Engineer: The target is single-stranded DNA-binding protein from Photobacterium, possibly just one domain of it.

Target sequence: MQNLLSIDGDLITCRVMSVRVKQGTNGPFGSINVVTQRRKNNPEYSQNNLNVSKYIYCDEYYWVNISGAIAKKLVQNPQGLNSGDELIIKYEAGQYIKTGDQYPIITMQAKSILLHITKVELDCLKHNFPKQRNYSSKHNQVSQYANVPQKYNSPPTDRWSSQPA

Starting minibinder: MYDEYIIIVVIFRLKKLKEKLANGESDDPEEIKREIQTLEEILEKLLEQAPDDDDFLAEFFSFL

Predicted structure:
Amino acid sequence: MQNLLSIDGDLITCRVMSVRVKQGTNGPFGSINVVTQRRKNNPEYSQNNLNVSKYIYCDEYYWVNISGAIAKKLVQNPQGLNSGDELIIKYEAGQYIKTGDQYPIITMQAKSILLHITKVELDCLKHNFPKQRNYSSKHNQVSQYANVPQKYNSPPTDRWSSQPA
Amino acid sequence: MYDEYIIIVVIFRLKKLKEKLANGESDDPEEIKREIQTLEEILEKLLEQAPDDDDFLAEFFSFL
Repeated sequence: MQNLLSIDGDLITCRVMSVRVKQGTNGPFGSINVVTQRRKNNPEYSQNNLNVSKYIYCDEYYWVNISGAIAKKLVQNPQGLNSGDELIIKYEAGQYIKTGDQYPIITMQAKSILLHITKVELDCLKHNFPKQRNYSSKHNQVSQYANVPQKYNSPPTDRWSSQPA
Repeated sequence: MYDEYIIIVVIFRLKKLKEKLANGESDDPEEIKREIQTLEEILEKLLEQAPDDDDFLAEFFSFL
């Protein structure tokens, strides 16, 4: 199930929780456990209660299967994708019914990684653009953030986009 | 997943790519144009999922 009001129907933006890969007899394969969020209307939000946010975001966890070039890269370099990294994955949804079961099992197969932001890059960005400045220092902090570090400007698709097979 | 930092990364990457294209600093301008188009489509979809009242994004956009 897609976690969103459908950012593309076959795209998932997510954070890596864990990575499992191995070299199988028929080639490298594995899966990525990811967390994403689904936006919901906050039932407590109303014209009479503007003290709460209009939306709430609920965590959803998925296993995204990997194979081919993506899995090969991770077998060769297990540190190429780590817990805390963020991804935009183009995937193909599927389902199958396990022998003897009545209900399908939903699957997600990664086709490509469109964006990969490492945890180091995220931590650097959060240091330069922190969210929680709701006290009187807000104006001063704003001027501090005028200059954006160039290192996070690295092309995020260079790690994956040209080598799916 | 809604994460303002993903939106920020896409915006800065777009800015860098457009700068490269404008300055003629690319060996393959058509590849850069394709990447720009892809990232602009992703950005549009990410912004559609953002809350209407995201103060952090509003502050970030005011500094661009």

Analyst: Every structure and outcome here is a prediction, and none comes from a binding measurement.

Engineer: The first variant combines E4D, Y5K and A50E. In the binder's first helix, E4 forms a salt bridge with target K131, while Y5 lies against target L125, K126, F129 and K131 and hydrogen-bonds to the F129 backbone. Binder A50, in a loop, grazes target R39 and Y57. What happens?

Analyst: It is predicted to bind worse. The pose moves, D4 has no lasting partner, K5 touches only target L122 and L125, and E50 makes a backbone hydrogen bond to target R39. Losing the salt bridge and aromatic ring plausibly hurts, though the swaps cannot be judged separately.

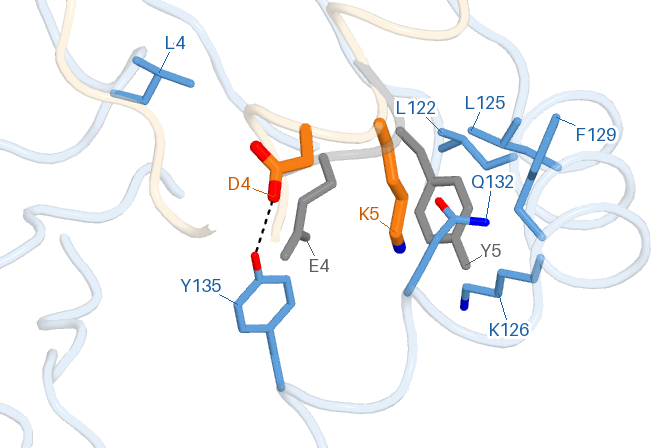
Y5K and E4D near target L125, K126 and F129, with old side chains gray, new ones orange and target residues blue. Only one of the repeated predictions is pictured each time, with dashes for its possible hydrogen bonds; some don't hold up in repeat predictions, and the text doesn't count them.

Engineer: What about E35R, in the second helix, where the glutamate has no regular contact with the target?

Analyst: Predicted binding is about the same. The pose shifts, but arginine finds no partner either, which may be why reversing the charge matters little. The starting design remains the baseline.

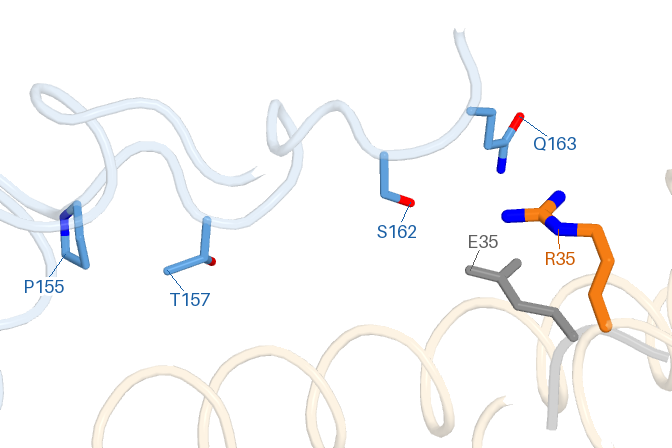
E35R with target P155, T157, S162 and Q163.

Engineer: In the binder's opening loop, M1 rests against target T13, C14, R15 and T36, with a backbone hydrogen bond to T36. How does M1F fare?

Analyst: It makes no real difference to predicted binding and is not kept. Phenylalanine covers the same patch plus target Q37 and E86, and the backbone bond moves to Q37. Either large hydrophobic side chain seems able to fill this spot.

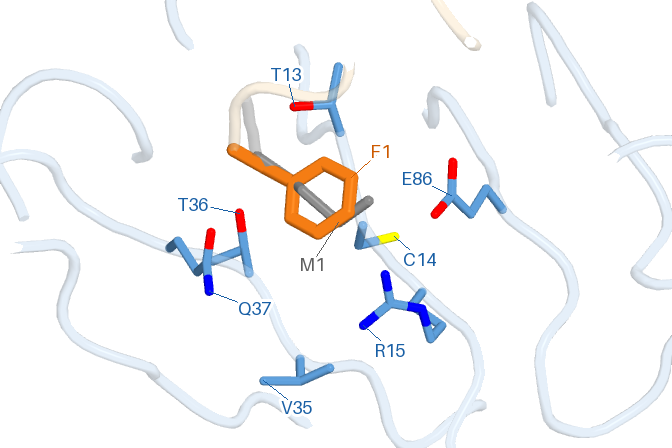
M1F with target T13, C14, R15, T36, Q37 and E86.

Engineer: And E59Y, in the third helix? That glutamate holds nothing on the target.

Analyst: The prediction is essentially unchanged, so the baseline stands. Tyrosine only brushes target K138 and Q141, probably burying too little of its ring to help.

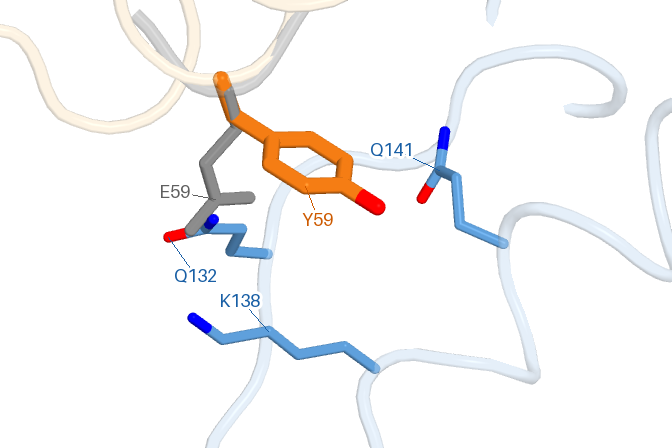
E59Y with target Q132, K138 and Q141.

Engineer: Take I8N, L46M and P51K together. Binder I8, in the first helix, touches target L125. L46, in the second, skims target T13 and I88, and loop residue P51 meets target Y55.

Analyst: That variant is predicted to bind far worse, with no reliable placement on the target, so its contacts cannot be read. A polar asparagine could disrupt hydrophobic packing, and removing proline could loosen the loop, but neither idea is tested alone.

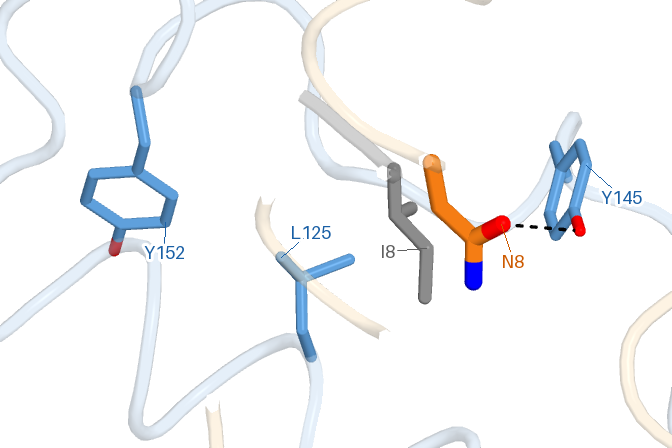
I8N with target L125, Y145 and Y152.

Engineer: S62P changes a third-helix serine that makes no consistent target contact. What does it do?

Analyst: It is predicted to bind better and becomes the baseline. Proline makes no lasting contact either, and as the pose shifts, binder P51 leaves target Y55. The contacts do not explain the gain.

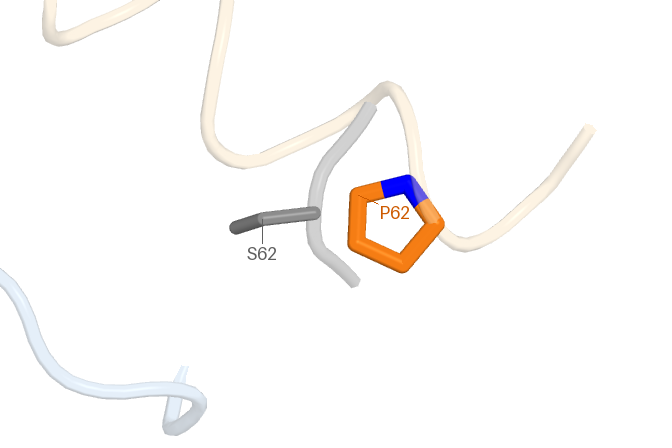
S62P, with no target residue close enough to be drawn.

Engineer: Now F12S, P51E and F60I. Binder F12, in the first helix, meets target F129 and P149. P51 now sits against target Y57, and F60, in the third helix, against target F129 and V142.

Analyst: The set is predicted to bind far worse and is dropped. None of the new residues keeps a steady contact, and binder M1 loses its backbone bonds in the altered pose. Stripping aromatic rings from around target F129 is a likely cause, although the proline swap may contribute.

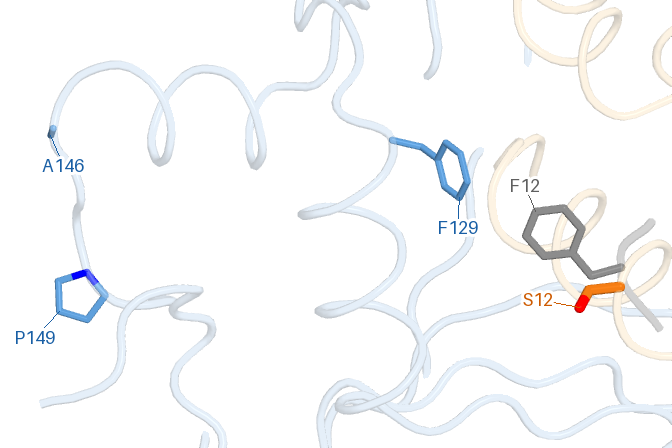
F12S with target F129, A146 and P149.

Engineer: In the first helix, V9 nestles against target L115 and I117. What comes of V9S?

Analyst: This variant is predicted to bind better, making it the new baseline. Serine still touches target I117 and hydrogen-bonds to target E121. The binder resettles, with its F12 reaching target L125 and its R13 forming a salt bridge with E121. A small polar residue may suit this meeting of hydrophobic and charged surfaces.

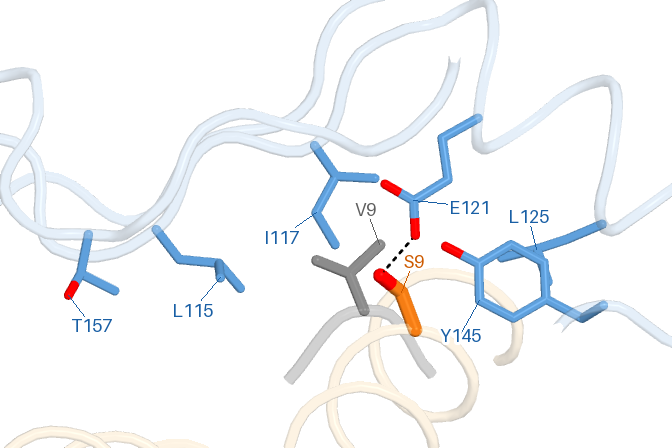
V9S with target L115, I117, E121, L125, Y145 and T157.

Engineer: How about M1S? The methionine currently spans target T13, C14, T36, Q37 and E86, with a backbone bond to Q37.

Analyst: It is predicted to bind worse, so methionine stays. Serine only grazes target Q37, and binder D52 loses its salt bridge with target K54. Since phenylalanine was tolerated earlier, the patch probably needs hydrophobic bulk.

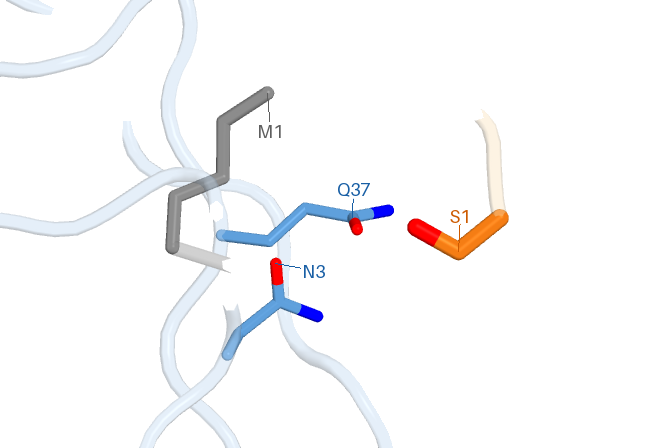
M1S with target N3 and Q37, the old binder overlaid on the new pose.

Engineer: Suppose we combine M1E, E41I and F60W. Binder M1 covers that same patch, E41 in the second helix has no stable partner, and F60 touches target F129.

Analyst: Together they are predicted to bind far worse and are discarded. E1 gains a salt bridge with target K131 and has a backbone bond to target Q37, but gives up the methionine's packing. I41 finds nothing, and W60 meets target F129 and Y145. The pose moves, breaking the bridge from binder R13 to target E121. The vacated patch fits the M1S result, without proving which swap is responsible.

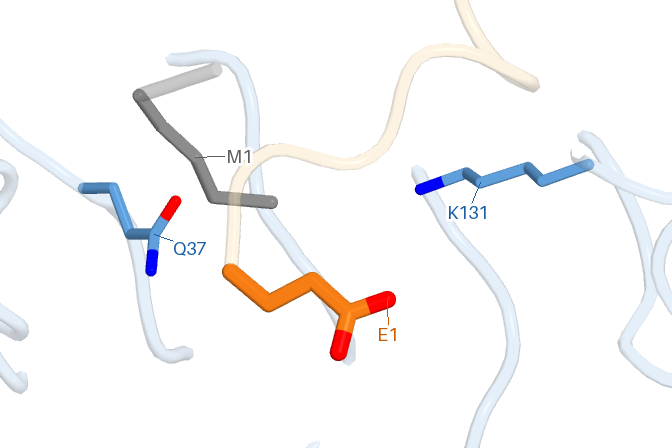
M1E with target Q37 and K131, the old binder overlaid on the new pose.

Engineer: Binder K16, in the first helix, just brushes target N153. Does K16R change anything?

Analyst: Predicted binding stays level, and the baseline holds. Arginine has no persistent contact, so this looks like trading one peripheral positive charge for another.

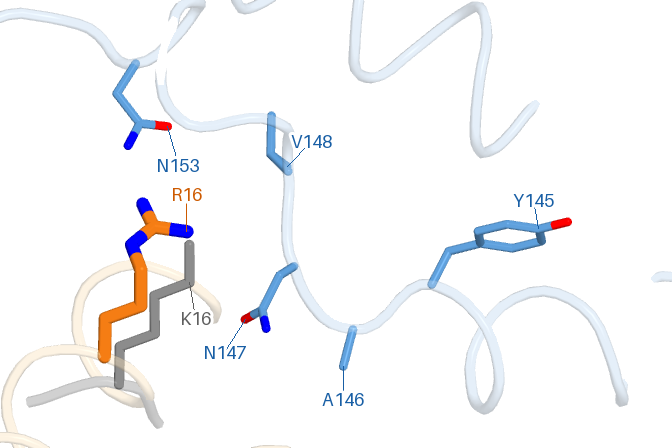
K16R with target Y145, A146, N147, V148 and N153.

Engineer: What about K16R and E35R along with I42L? Binder K16 skims target N153, E35 has no partner, and I42, in the second helix, lightly touches target I88 and L114.

Analyst: The combination is predicted to bind better, and all three swaps enter the baseline. L42 fits against target I7, I88 and L114, R35 hydrogen-bonds to the target's L114 backbone, and R16 grazes target V148, Q150 and N153. Leucine's different branching may suit that hydrophobic patch. Each arginine was neutral alone, but I42L is never isolated, so the swaps may be cooperating.

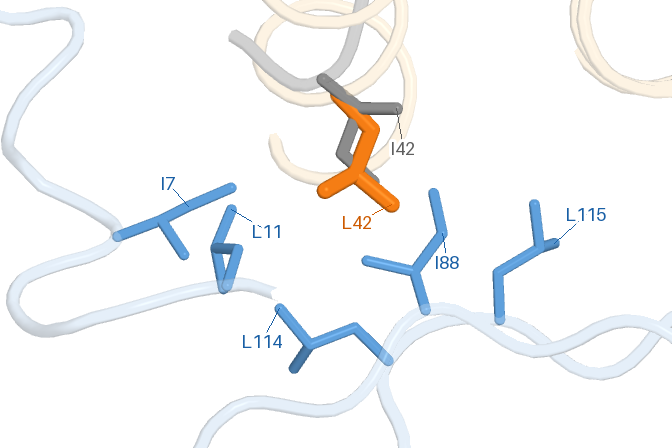
I42L with target I7, L11, I88, L114 and L115.

Engineer: Binder I8 now makes only glancing contact with target L125. How does I8F do?

Analyst: It is predicted to bind far worse, so isoleucine stays. The ring reaches target F129, but the pose shifts, and backbone bonds from binder E48 to target R39 and binder Q49 to target Y57 disappear. The extra bulk may lever the binder out of position.

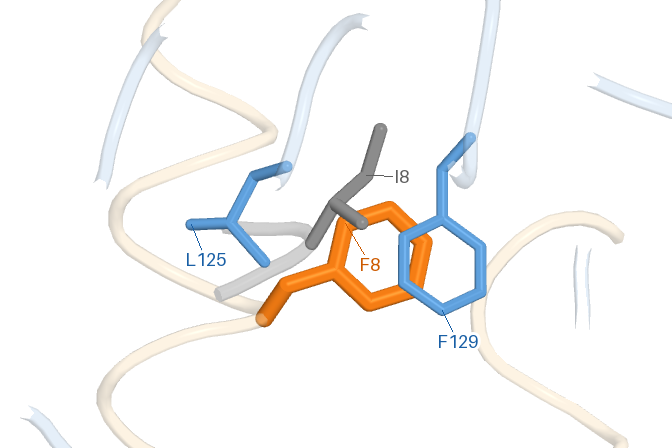
I8F with target L125 and F129.

Engineer: And S9L, where the binder's serine sits against target I117?

Analyst: Leucine is predicted to bind far worse and is not adopted. It still touches I117, but binder F12 loses target V148, binder R13 loses target L115, and binder E48 loses its bond to target R39. Serine outdoes both valine and leucine, suggesting limited room or a preference for polarity beside target E121.

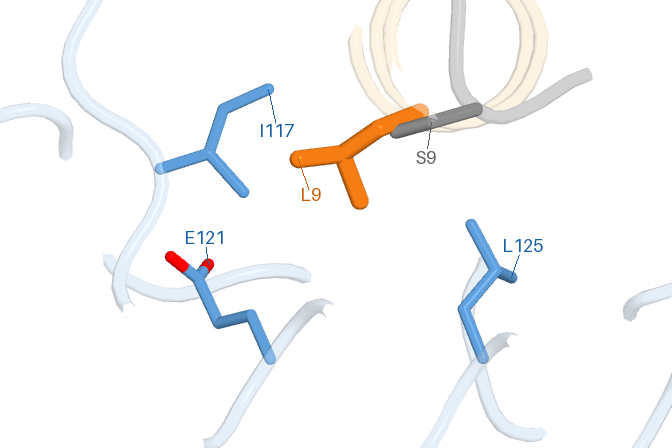
S9L with target I117, E121 and L125.

Engineer: In the third helix, F56 lies along target F129, P130 and K131. What follows from F56I?

Analyst: The variant is predicted to bind worse, leaving the baseline intact. Isoleucine keeps no steady contact, and the pose rearranges. A broad, flat ring probably covers this target loop in a way that a shorter, branched side chain cannot.

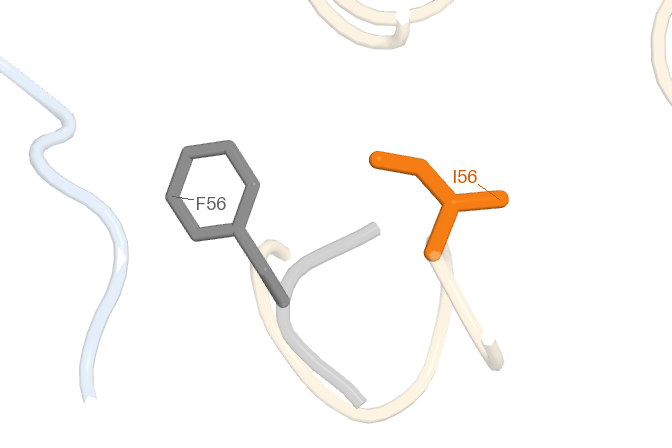
F56I, with the old binder overlaid on the new pose and no target residue close enough to be drawn.

Engineer: One helical turn along, binder F60 contacts target F129 and V142. What about F60L?

Analyst: It is predicted to bind worse, so phenylalanine stays. Leucine holds neither partner, and binder M1 and Y2 lose contacts as the pose moves. Hydrophobicity alone seems insufficient, consistent with isoleucine losing contact here earlier.

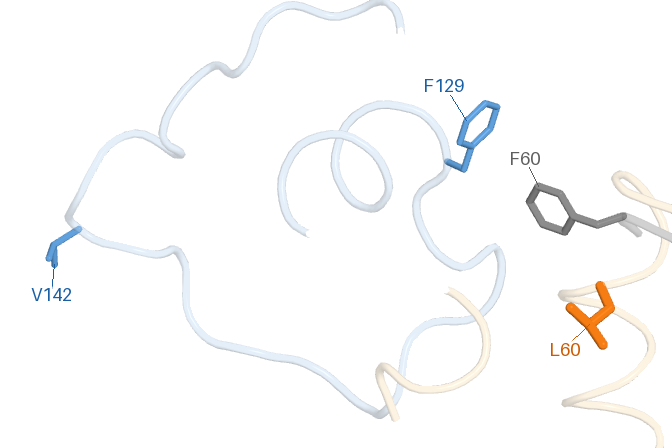
F60L with target F129 and V142.

Engineer: Which design comes out best overall?

Analyst: The one carrying V9S, K16R, E35R, I42L and S62P. It is predicted to bind far better than the start, with a confidently modelled interface.

Final sequence: MYDEYIIISVIFRLKRLKEKLANGESDDPEEIKRRIQTLEELLEKLLEQAPDDDDFLAEFFPFL

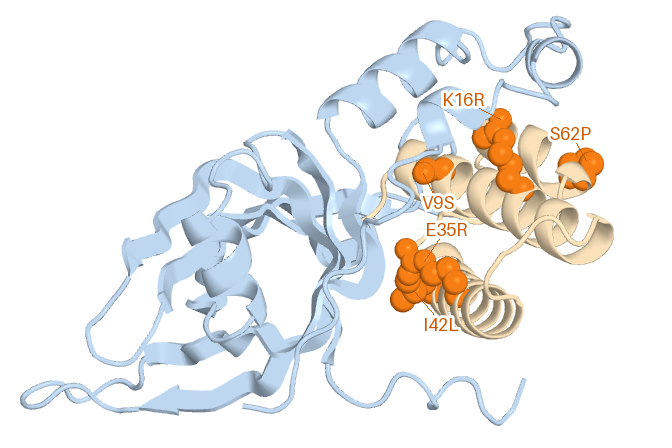
The final complex, with the target pale blue, the binder pale orange and side chains that differ from the start as orange spheres.

Engineer: So what does this target want from a binder?

Analyst: The predictions favor aromatic rings around target F129, supplied by binder Y5, F12, F56 and F60, with single-swap evidence for the last two. They favor a large hydrophobic residue at binder position 1, against target T13, C14 and T36, and a small polar one at position 9, beside target I117. The best design also places L42 against target I7, I88 and L114, and R35 at the target's L114 backbone, though their benefit appears only in combination. P62 is favored for reasons the contacts leave open.

Around these, the model retains salt bridges from binder E4, R13 and D52 to target K131, E121 and K54 respectively, and backbone bonds from binder residues 48 to 50 to target R39, with Q49 also reaching target Y57. The predictions argue against serine at position 1, an aromatic ring at 8, leucine at 9, and trading the rings at 56 or 60 for aliphatic side chains.